Student: We have two sequences to work from.
Target, a lipocalin-like domain-containing protein from Flavobacteriaceae: MKTIKLINILLVVLFTFSCSSDDHCSDSSLPTTLDLLTSGTWYLESVSYDIITACEKETSIDFMADGSAIIKGTDESLDGCVLLEVVNTTYTLVGSTININLIDDNLLGVITYDASLQTLILTENGGGLITFDKIQG
Starting binder, a nanobody: EVQLVESGGGLVQPGGSLRLSCAASGRTSSLLSIGWFRQAPGQEREFVALIRLRSGSTDYSDSAKGRFTISRDNAKNTVYLQMNSLKPEDTGVYFCAAKEDVIGPPSYWGQGTQVTVSS

Folding the sequences together gives this model.
């Protein structure tokens, strides 16, 4: 009878960073806003001005580094949740300010990231919040 | 390309009822939902209710739930908001709004209709 428990020691590597007194340094280990946007598919999670269903949370956006984007919109029908449309479009990003082109409109705002929730938050120019995460549904 | 026209607003006593109508015209086949928002003087516009056009499912704000009912007449491209048990805090301009894009706020807005609840 064998009972061998391998205890994996998790090595916690603490990195200390030192900046000069000149106020700014960049740490190449931290993701940029572009890195976060292009890190895979983002799924709609919530909006501050509306109530969305589990089906509507399957709506997704993929950002590509070349400034293109693919939006896959889902909606409920009598036959269940369906892929309603695929929109091939573009976006621009200046710092954390994003402008996503929609069919007859655009979505303009500021991207922030909550690392604890793995959530992108778009704060629209009118004050609305649109939240995306990595979880389909 | 979509026009929304509200009607049915007015002055009513507390506890009374009103029925708002939103007539949609133009390229309405692309719409995903139609809903109602309201704005009291000095306040931000707030969500009241919506109906999803493909499924017929509805959602309401906490303040509307139990008192208001959103419904649709498919033949007339008209959405209704039945408002019962009205309170003074329901006073404001009620806007019909329609969503066309799967991400983002409503794309089309009506001009609004005034609802005043006072004794």
């Amino acid at each position: 009878m064998k009972t061998i428990k391998l205890i994996n020691i998790l090595l916690v590597v603490l990195f200390t960073f030192s900046c000069s007194s000149d106020d700014h340094c960049s740490d190449s280990s931290l993701p940029t806003t572009l890195d976060l946007l292009t890190s895979g598919t983002w799924y709609l999670e919530s909006v501050s001005y509306d109530i969305i269903t589990a089906c509507e949370k399957e709506t997704s956006i993929d950002f590509m580094a070349d400034g293109s984007a693919i939006i896959k919109g889902t909606d409920e029908s009598l036959d269940g949740c369906v892929l309603l449309e695929v929109v091939n479009t573009t976006y621009t990003l200046v710092g954390s300010t994003i402008n996503i082109n929609l069919i007859d409109d655009n979505l303009l705002g500021v991207i922030t990231y909550d690392a604890s929730l793995q959530t992108l938050i778009l704060t629209e120019n009118g004050g609305g919040l649109i939240t995306f995460d990595k979880i389909q549904g | 390309e979509v026009q929304l026209v509200e009607s049915g607003g007015g002055l009513v006593q507390p506890g009374g009822s009103l029925r708002l109508s939103c007539a949609a015209s133009g390229r309405t086949s692309s719409l995903l939902s139609i809903g109602w928002f309201r704005q009291a003087p000095g306040q931000e516009r707030e969500f009241v209710a919506l109906i999803r056009l493909r499924s017929g499912s509805t959602d309401y704000s906490d303040s509307a739930k139990g008192r208001f009912t959103i419904s649709r007449d498919n033949a007339k491209n008209t959405v209704y908001l039945q408002m019962n048990s009205l309170k003074p805090e329901d006073t404001g301009v009620y806007f019909c709004a329609a969503k066309e894009d799967v991400i983002g706020p409503p794309s089309y807005w009506g001009q609004g209709t005034q609802v005043t609840v006072s004794s």
Where on the target does the binder sit?

Tutor: On a patch built mostly from strands and loops. The target's Tyr49 to Thr53 form one loop and Leu102 to Asp105 another. Between them lie greasy residues such as Ile71, Leu84, Leu107 and Ile130, and many acidic ones: Asp50, Glu56, Asp75, Glu76, Glu85, Asp104, Asp105 and Glu124. The binder reaches it with CDR2, CDR3 and a little framework. Binder numbers simply count along the chain, not by an antibody scheme. Structures and binding effects alike come from computed scores; nothing here is measured in a laboratory.

Student: Start with Glu100Gln in CDR3. The binder's Glu100 sits close to the target's Asp104, negative beside negative. What does the change do?

Tutor: It is predicted to be beneficial, so it becomes the best design so far. Gln100 makes only light contact with the target's Ile103 and Asp104. The gain probably comes from removing a like-charge clash rather than from a new grip.

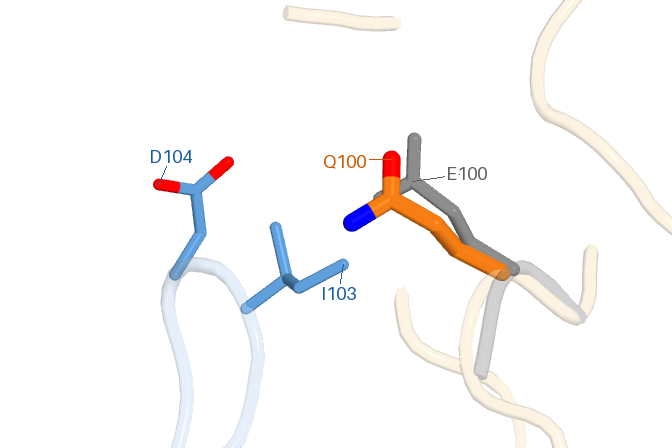
Glu100Gln in close-up, with the old side chain in gray, the new one in orange and the target's Ile103 and Asp104 in blue. These views use one predicted model apiece and draw its polar contacts as dashes; the text counts only contacts that most of the models share.

Student: The next design combines Leu50Glu in CDR2 with Gln100Arg and Val102Ile in CDR3. Leu50 lightly touches the target's Asp50 and Ile51, Gln100 grazes Ile103 and Asp104, and Val102 rests against Thr59, Gly73 and Glu85. How does the trio do?

Tutor: The three together make a better predicted binder, and all are carried forward. Arg100 now forms a salt bridge with the target's Glu85 and lies against Ile103 and Asp104. Ile102 keeps Val102's contacts. Glu50 faces Asp50, another like-charge pair, yet the binder's Lys99 gains a salt bridge with that same Asp50. A positive charge at 100 plausibly suits these acidic surroundings, but the trio can't show which change matters most.

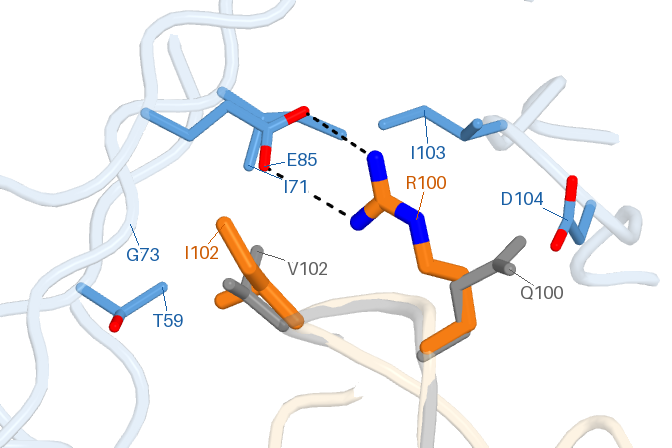
Val102Ile and Gln100Arg, with the target's Thr59, Ile71, Gly73, Glu85, Ile103 and Asp104.

Student: Now Arg52Val, Ser107Leu and Tyr108Arg. Arg52 has a salt bridge with the target's Glu56, a hydrogen bond to the backbone of Ile51 and contact with Thr53. Ser107 is only lightly placed near Asp104, while Tyr108 hydrogen-bonds to Asp104.

Tutor: This design is predicted to be strongly deleterious, and the best design stays as it was. The model gives no dependable placement, so new contacts can't be read. Valine has no charge with which to replace Arg52's salt bridge, a likely part of the loss, though the other two changes may contribute.

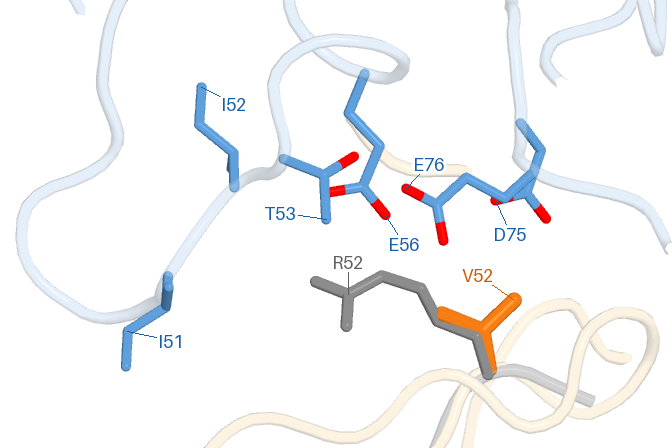
Arg52Val laid onto the earlier design's pose, with the target's Ile51, Ile52, Thr53, Glu56, Asp75 and Glu76.

Student: What about three neighbours in CDR3: Ile102Lys, Ile103Phe and Gly104Ser? Ile102 touches the target's Thr59, Gly73 and Glu85. Ile103 sits among Thr59, Leu107, Ile130 and Phe132, and Gly104 lightly meets Tyr49, Leu107 and Ile130.

Tutor: A much poorer predicted binder results, and none of the three is kept. Again the modelled position is too uncertain to interpret. Swapping greasy Ile102 for charged lysine and enlarging two neighbours may disrupt a snug region, but the blame can't be divided.

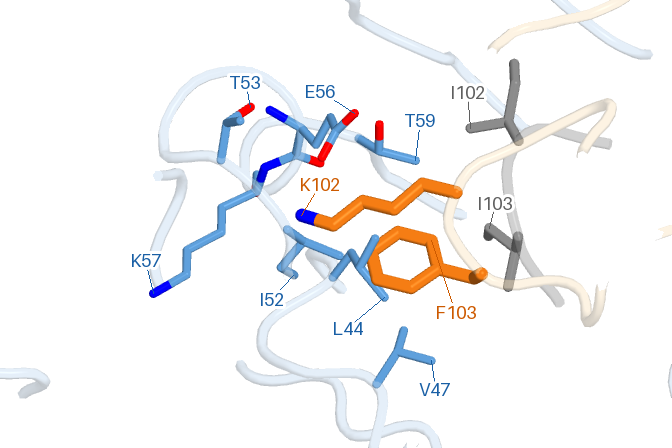
Ile103Phe and Ile102Lys laid onto the earlier design's pose, with the target's Leu44, Val47, Ile52, Thr53, Glu56, Lys57 and Thr59.

Student: Then consider Ile103Thr, Pro105Ala and Ser107Ile. Ile103 has the greasy contacts you just heard, Pro105 lies against the target's Tyr49, and Ser107 lightly meets Asp104.

Tutor: The prediction drops sharply, and the earlier design remains the best. No reliable set of new contacts emerges. Threonine is more polar than isoleucine and alanine smaller than proline, so weaker greasy contact is a reasonable guess, shared among the changes.

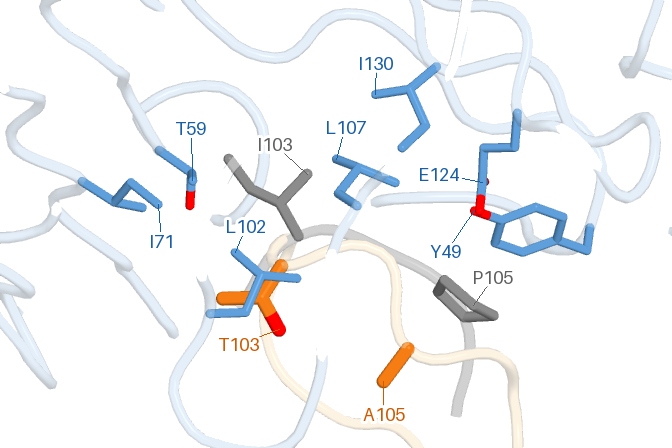
Ile103Thr and Pro105Ala, with the target's Tyr49, Thr59, Ile71, Leu102, Leu107, Glu124 and Ile130.

Student: The next design has Arg52Met, Arg100Trp and Pro105Asn. That alters Arg52 with its Glu56 salt bridge, Arg100 with its Glu85 salt bridge, and Pro105 against Tyr49.

Tutor: It, too, is predicted to be far worse, and is set aside. The model can't settle on a pose. Both arginines lose their positive charge, which fits poorly with an acidic patch, but Pro105Asn changes at the same time.

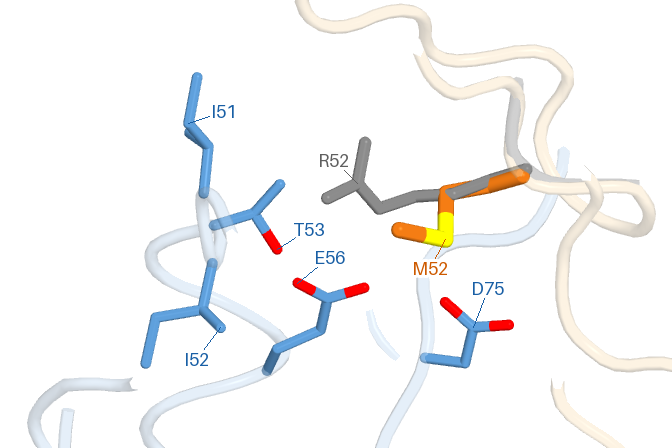
Arg52Met laid onto the earlier design's pose, with the target's Ile51, Ile52, Thr53, Glu56 and Asp75.

Student: Here is a single change: Glu50Asn. The binder's Glu50 sits near the target's Asp50, like charge to like. Does neutral asparagine help?

Tutor: No, the change is predicted to be deleterious, and Glu50 stays. Asn50 only grazes Asp50. Lys99 loses its salt bridge with Asp50 and Arg52 its contact with Thr53, while Ile103 gains Ile71, Pro105 gains Glu124 and the backbone of Gly104 hydrogen-bonds to Tyr49. The lost salt bridge may matter, though the contacts don't fully explain the result.

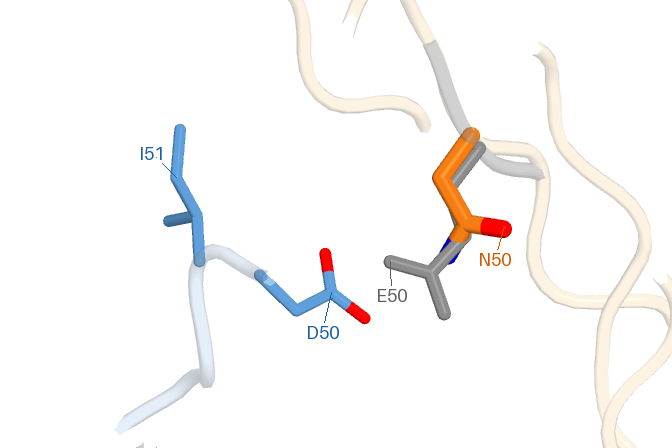
Glu50Asn, with the target's Asp50 and Ile51.

Student: Next come Arg54Lys, Ser107Asn and Tyr108Val. Arg54 lies on the target's Leu84, Ser107 lightly meets Asp104, and Tyr108 hydrogen-bonds to Asp104.

Tutor: Together they make a much poorer predicted binder, so all three are dropped. Lys54 still covers Leu84, and Asn107 shifts to a slight contact with Asp105. Val108 holds nothing steadily; valine's side chain can't form Tyr108's hydrogen bond. The salt bridges from Lys99 and Arg100 also disappear, so no single change can be held responsible.

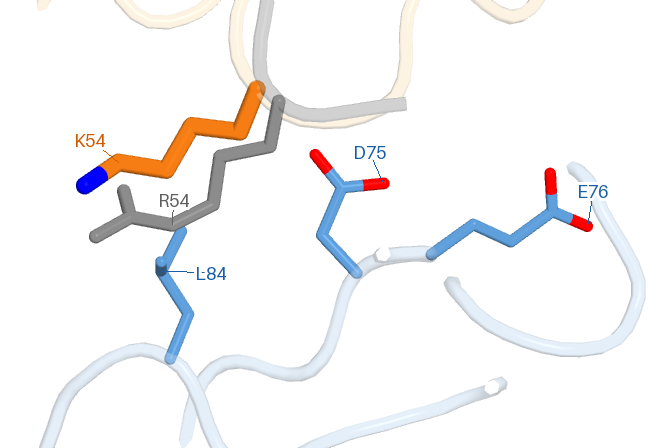
Arg54Lys, with the target's Asp75, Glu76 and Leu84.

Student: And Pro105Leu alone? Pro105 rests on the target's Tyr49.

Tutor: This one is a poorer predicted binder, and proline is retained. Leu105 leaves Tyr49 for Glu124, although Phe37 picks up Tyr49 and Ile103 reaches Ile71. Trading an aromatic partner for a charged one probably suits a greasy side chain badly.

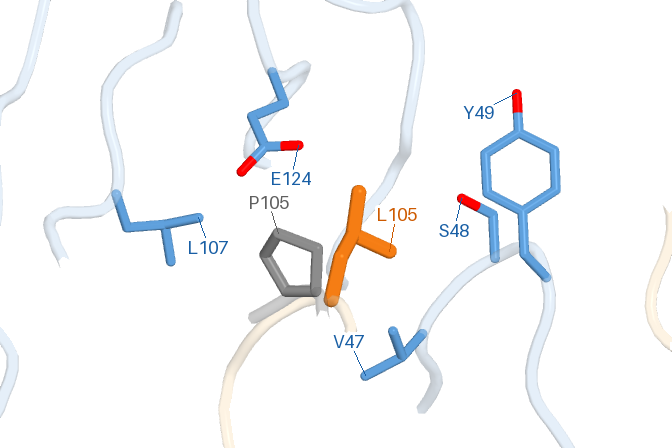
Pro105Leu, with the target's Val47, Ser48, Tyr49, Leu107 and Glu124.

Student: Arg100Tyr tests the arginine by itself. Arg100 pairs with the target's Glu85 and touches Ile103 and Asp104.

Tutor: Tyrosine is predicted to be deleterious here, so Arg100 remains. Tyr100 keeps the contacts with Ile103 and Asp104 but loses the salt bridge. That points to the positive charge as the valuable part.

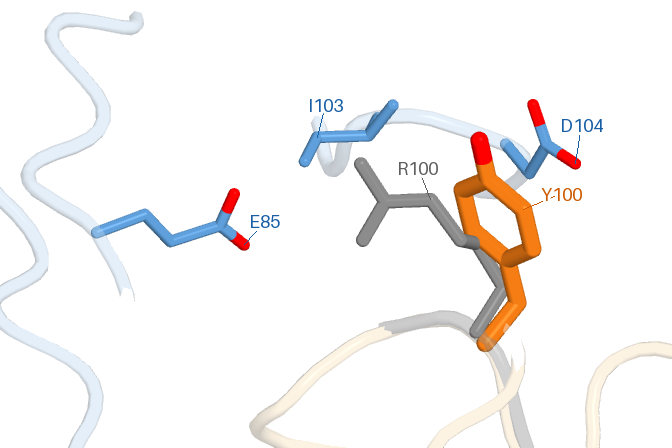
Arg100Tyr, with the target's Glu85, Ile103 and Asp104.

Student: What if Gly104 becomes tyrosine, Gly104Tyr? The glycine lightly touches the target's Tyr49, Leu107 and Ile130.

Tutor: That single change brings a large predicted loss, and Gly104 is kept. The new placement is unreliable. The likeliest reason is size: tyrosine puts a bulky ring where glycine has no side chain.

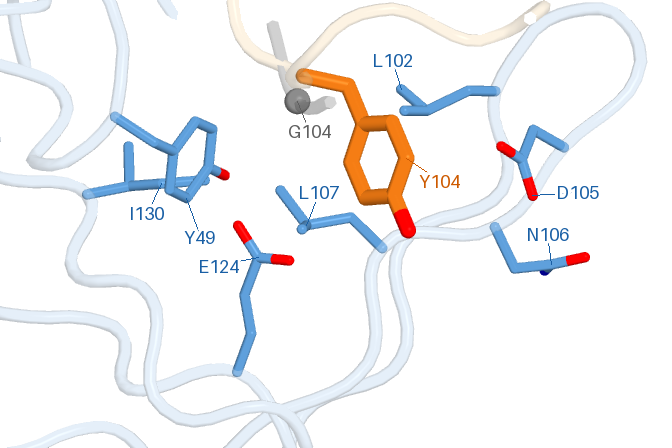
Gly104Tyr, with the target's Tyr49, Leu102, Asp105, Asn106, Leu107, Glu124 and Ile130.

Student: Now Arg54Trp, Ser55Leu and Asp101Arg. Arg54 covers the target's Leu84, and Ser55 touches Glu76 and Ser77. Asp101 contacts Leu102 and Asp104, and hydrogen-bonds to the backbone of Ile103 and Asp104.

Tutor: The combination is heavily deleterious by prediction, and the best design is unchanged. With no trustworthy pose, its contacts stay unknown. Losing Asp101's hydrogen bonds could contribute, but three changes at once leave that open.

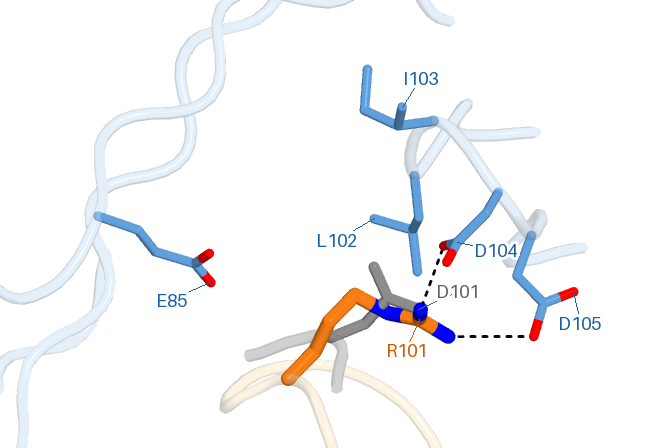
Asp101Arg, with the target's Glu85, Leu102, Ile103, Asp104 and Asp105.

Student: Back to position 50, with Glu50Val. Glu50 still faces the target's Asp50. Does a greasy residue do better than asparagine did?

Tutor: It also falls short of the best design so far in the predictions, so Glu50 survives again. Val50 makes slight contact with Asp50, and Ile103 gains Ile71. As with asparagine, the Lys99 salt bridge to Asp50 is gone. Glu50 may support that pairing indirectly, but this is only an inference.

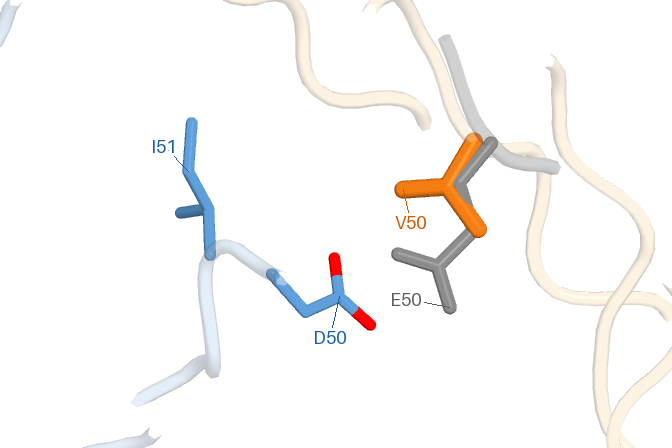
Glu50Val, with the target's Asp50 and Ile51.

Student: Asp59Ser is next, in CDR2. Asp59 lies against the target's Ile51.

Tutor: Serine is predicted to be beneficial, and this becomes the best design so far. Ser59 keeps Ile51 and adds a hydrogen bond to its backbone. Elsewhere, Phe47 gains Asp50, Ser55 hydrogen-bonds to Asp75 and Ile102 reaches Ile71. Arg52 gives up some contact but keeps its salt bridge with Glu56. A small, neutral, polar side chain seems to fit this spot.

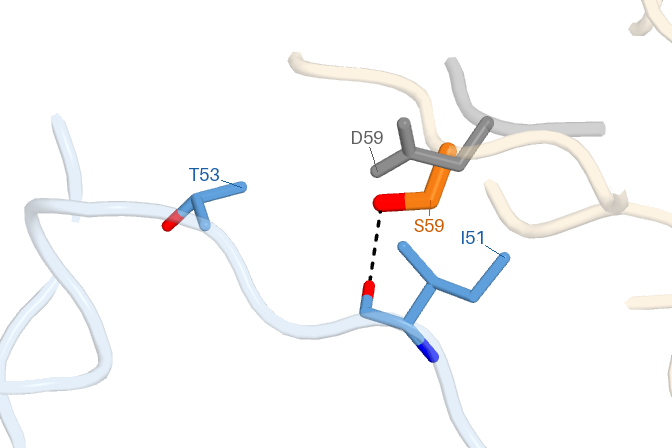
Asp59Ser, with the target's Ile51 and Thr53.

Student: Finally, Arg54Asp on that design. Arg54 covers the target's Leu84.

Tutor: Aspartate makes a far poorer predicted binder, so Arg54 stays. Asp54 touches Ser77 instead of Leu84, and Ser55 loses its hydrogen bond to Asp75. A negative charge is probably unwelcome near acidic Asp75 and Glu76.

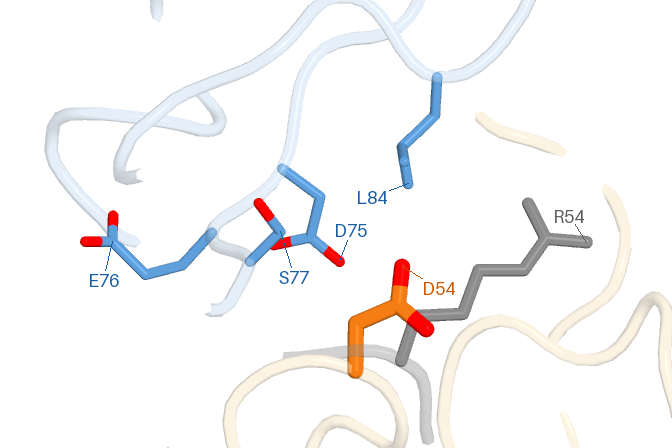
Arg54Asp, with the target's Asp75, Glu76, Ser77 and Leu84.

Student: So which design ends up best?

Tutor: The one with Asp59Ser. It differs from the start by Leu50Glu, Asp59Ser, Glu100Arg and Val102Ile, and is predicted to be a far better binder than the starting nanobody.
Best design: EVQLVESGGGLVQPGGSLRLSCAASGRTSSLLSIGWFRQAPGQEREFVAEIRLRSGSTSYSDSAKGRFTISRDNAKNTVYLQMNSLKPEDTGVYFCAAKRDIIGPPSYWGQGTQVTVSS

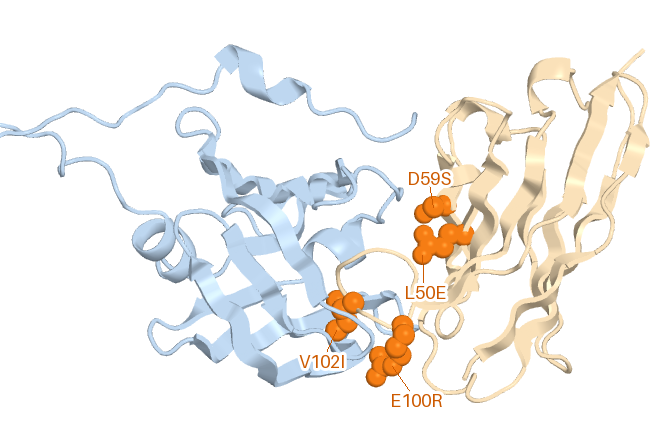
The whole final complex, with the target in pale blue, the binder in pale orange and the side chains that differ from the start as orange spheres.

Student: What does this target want from a binder?

Tutor: The predictions favor positive charge against its acidic patches. Position 100 is the clearest case: arginine beats tyrosine directly, and glutamate is the poorest start. Arg52, paired with Glu56, looks worth keeping, though it is only replaced alongside other residues. At 54, avoid a negative charge; lysine's value is unsettled because it is tried only in a group.

Yet charge isn't everything. Glu50 outperforms both asparagine and valine despite facing Asp50, for reasons the contacts only partly show. Position 59 favors small, neutral serine over aspartate.

In CDR3, keep greasy isoleucines at 102 and 103 as a cautious choice, since their replacements come in groups. Keep Pro105 against Tyr49 rather than leucine, and avoid tyrosine at Gly104. Asp101 and Tyr108 supply hydrogen bonds around Ile103 and Asp104, so preserving them is sensible, but no change tests either alone.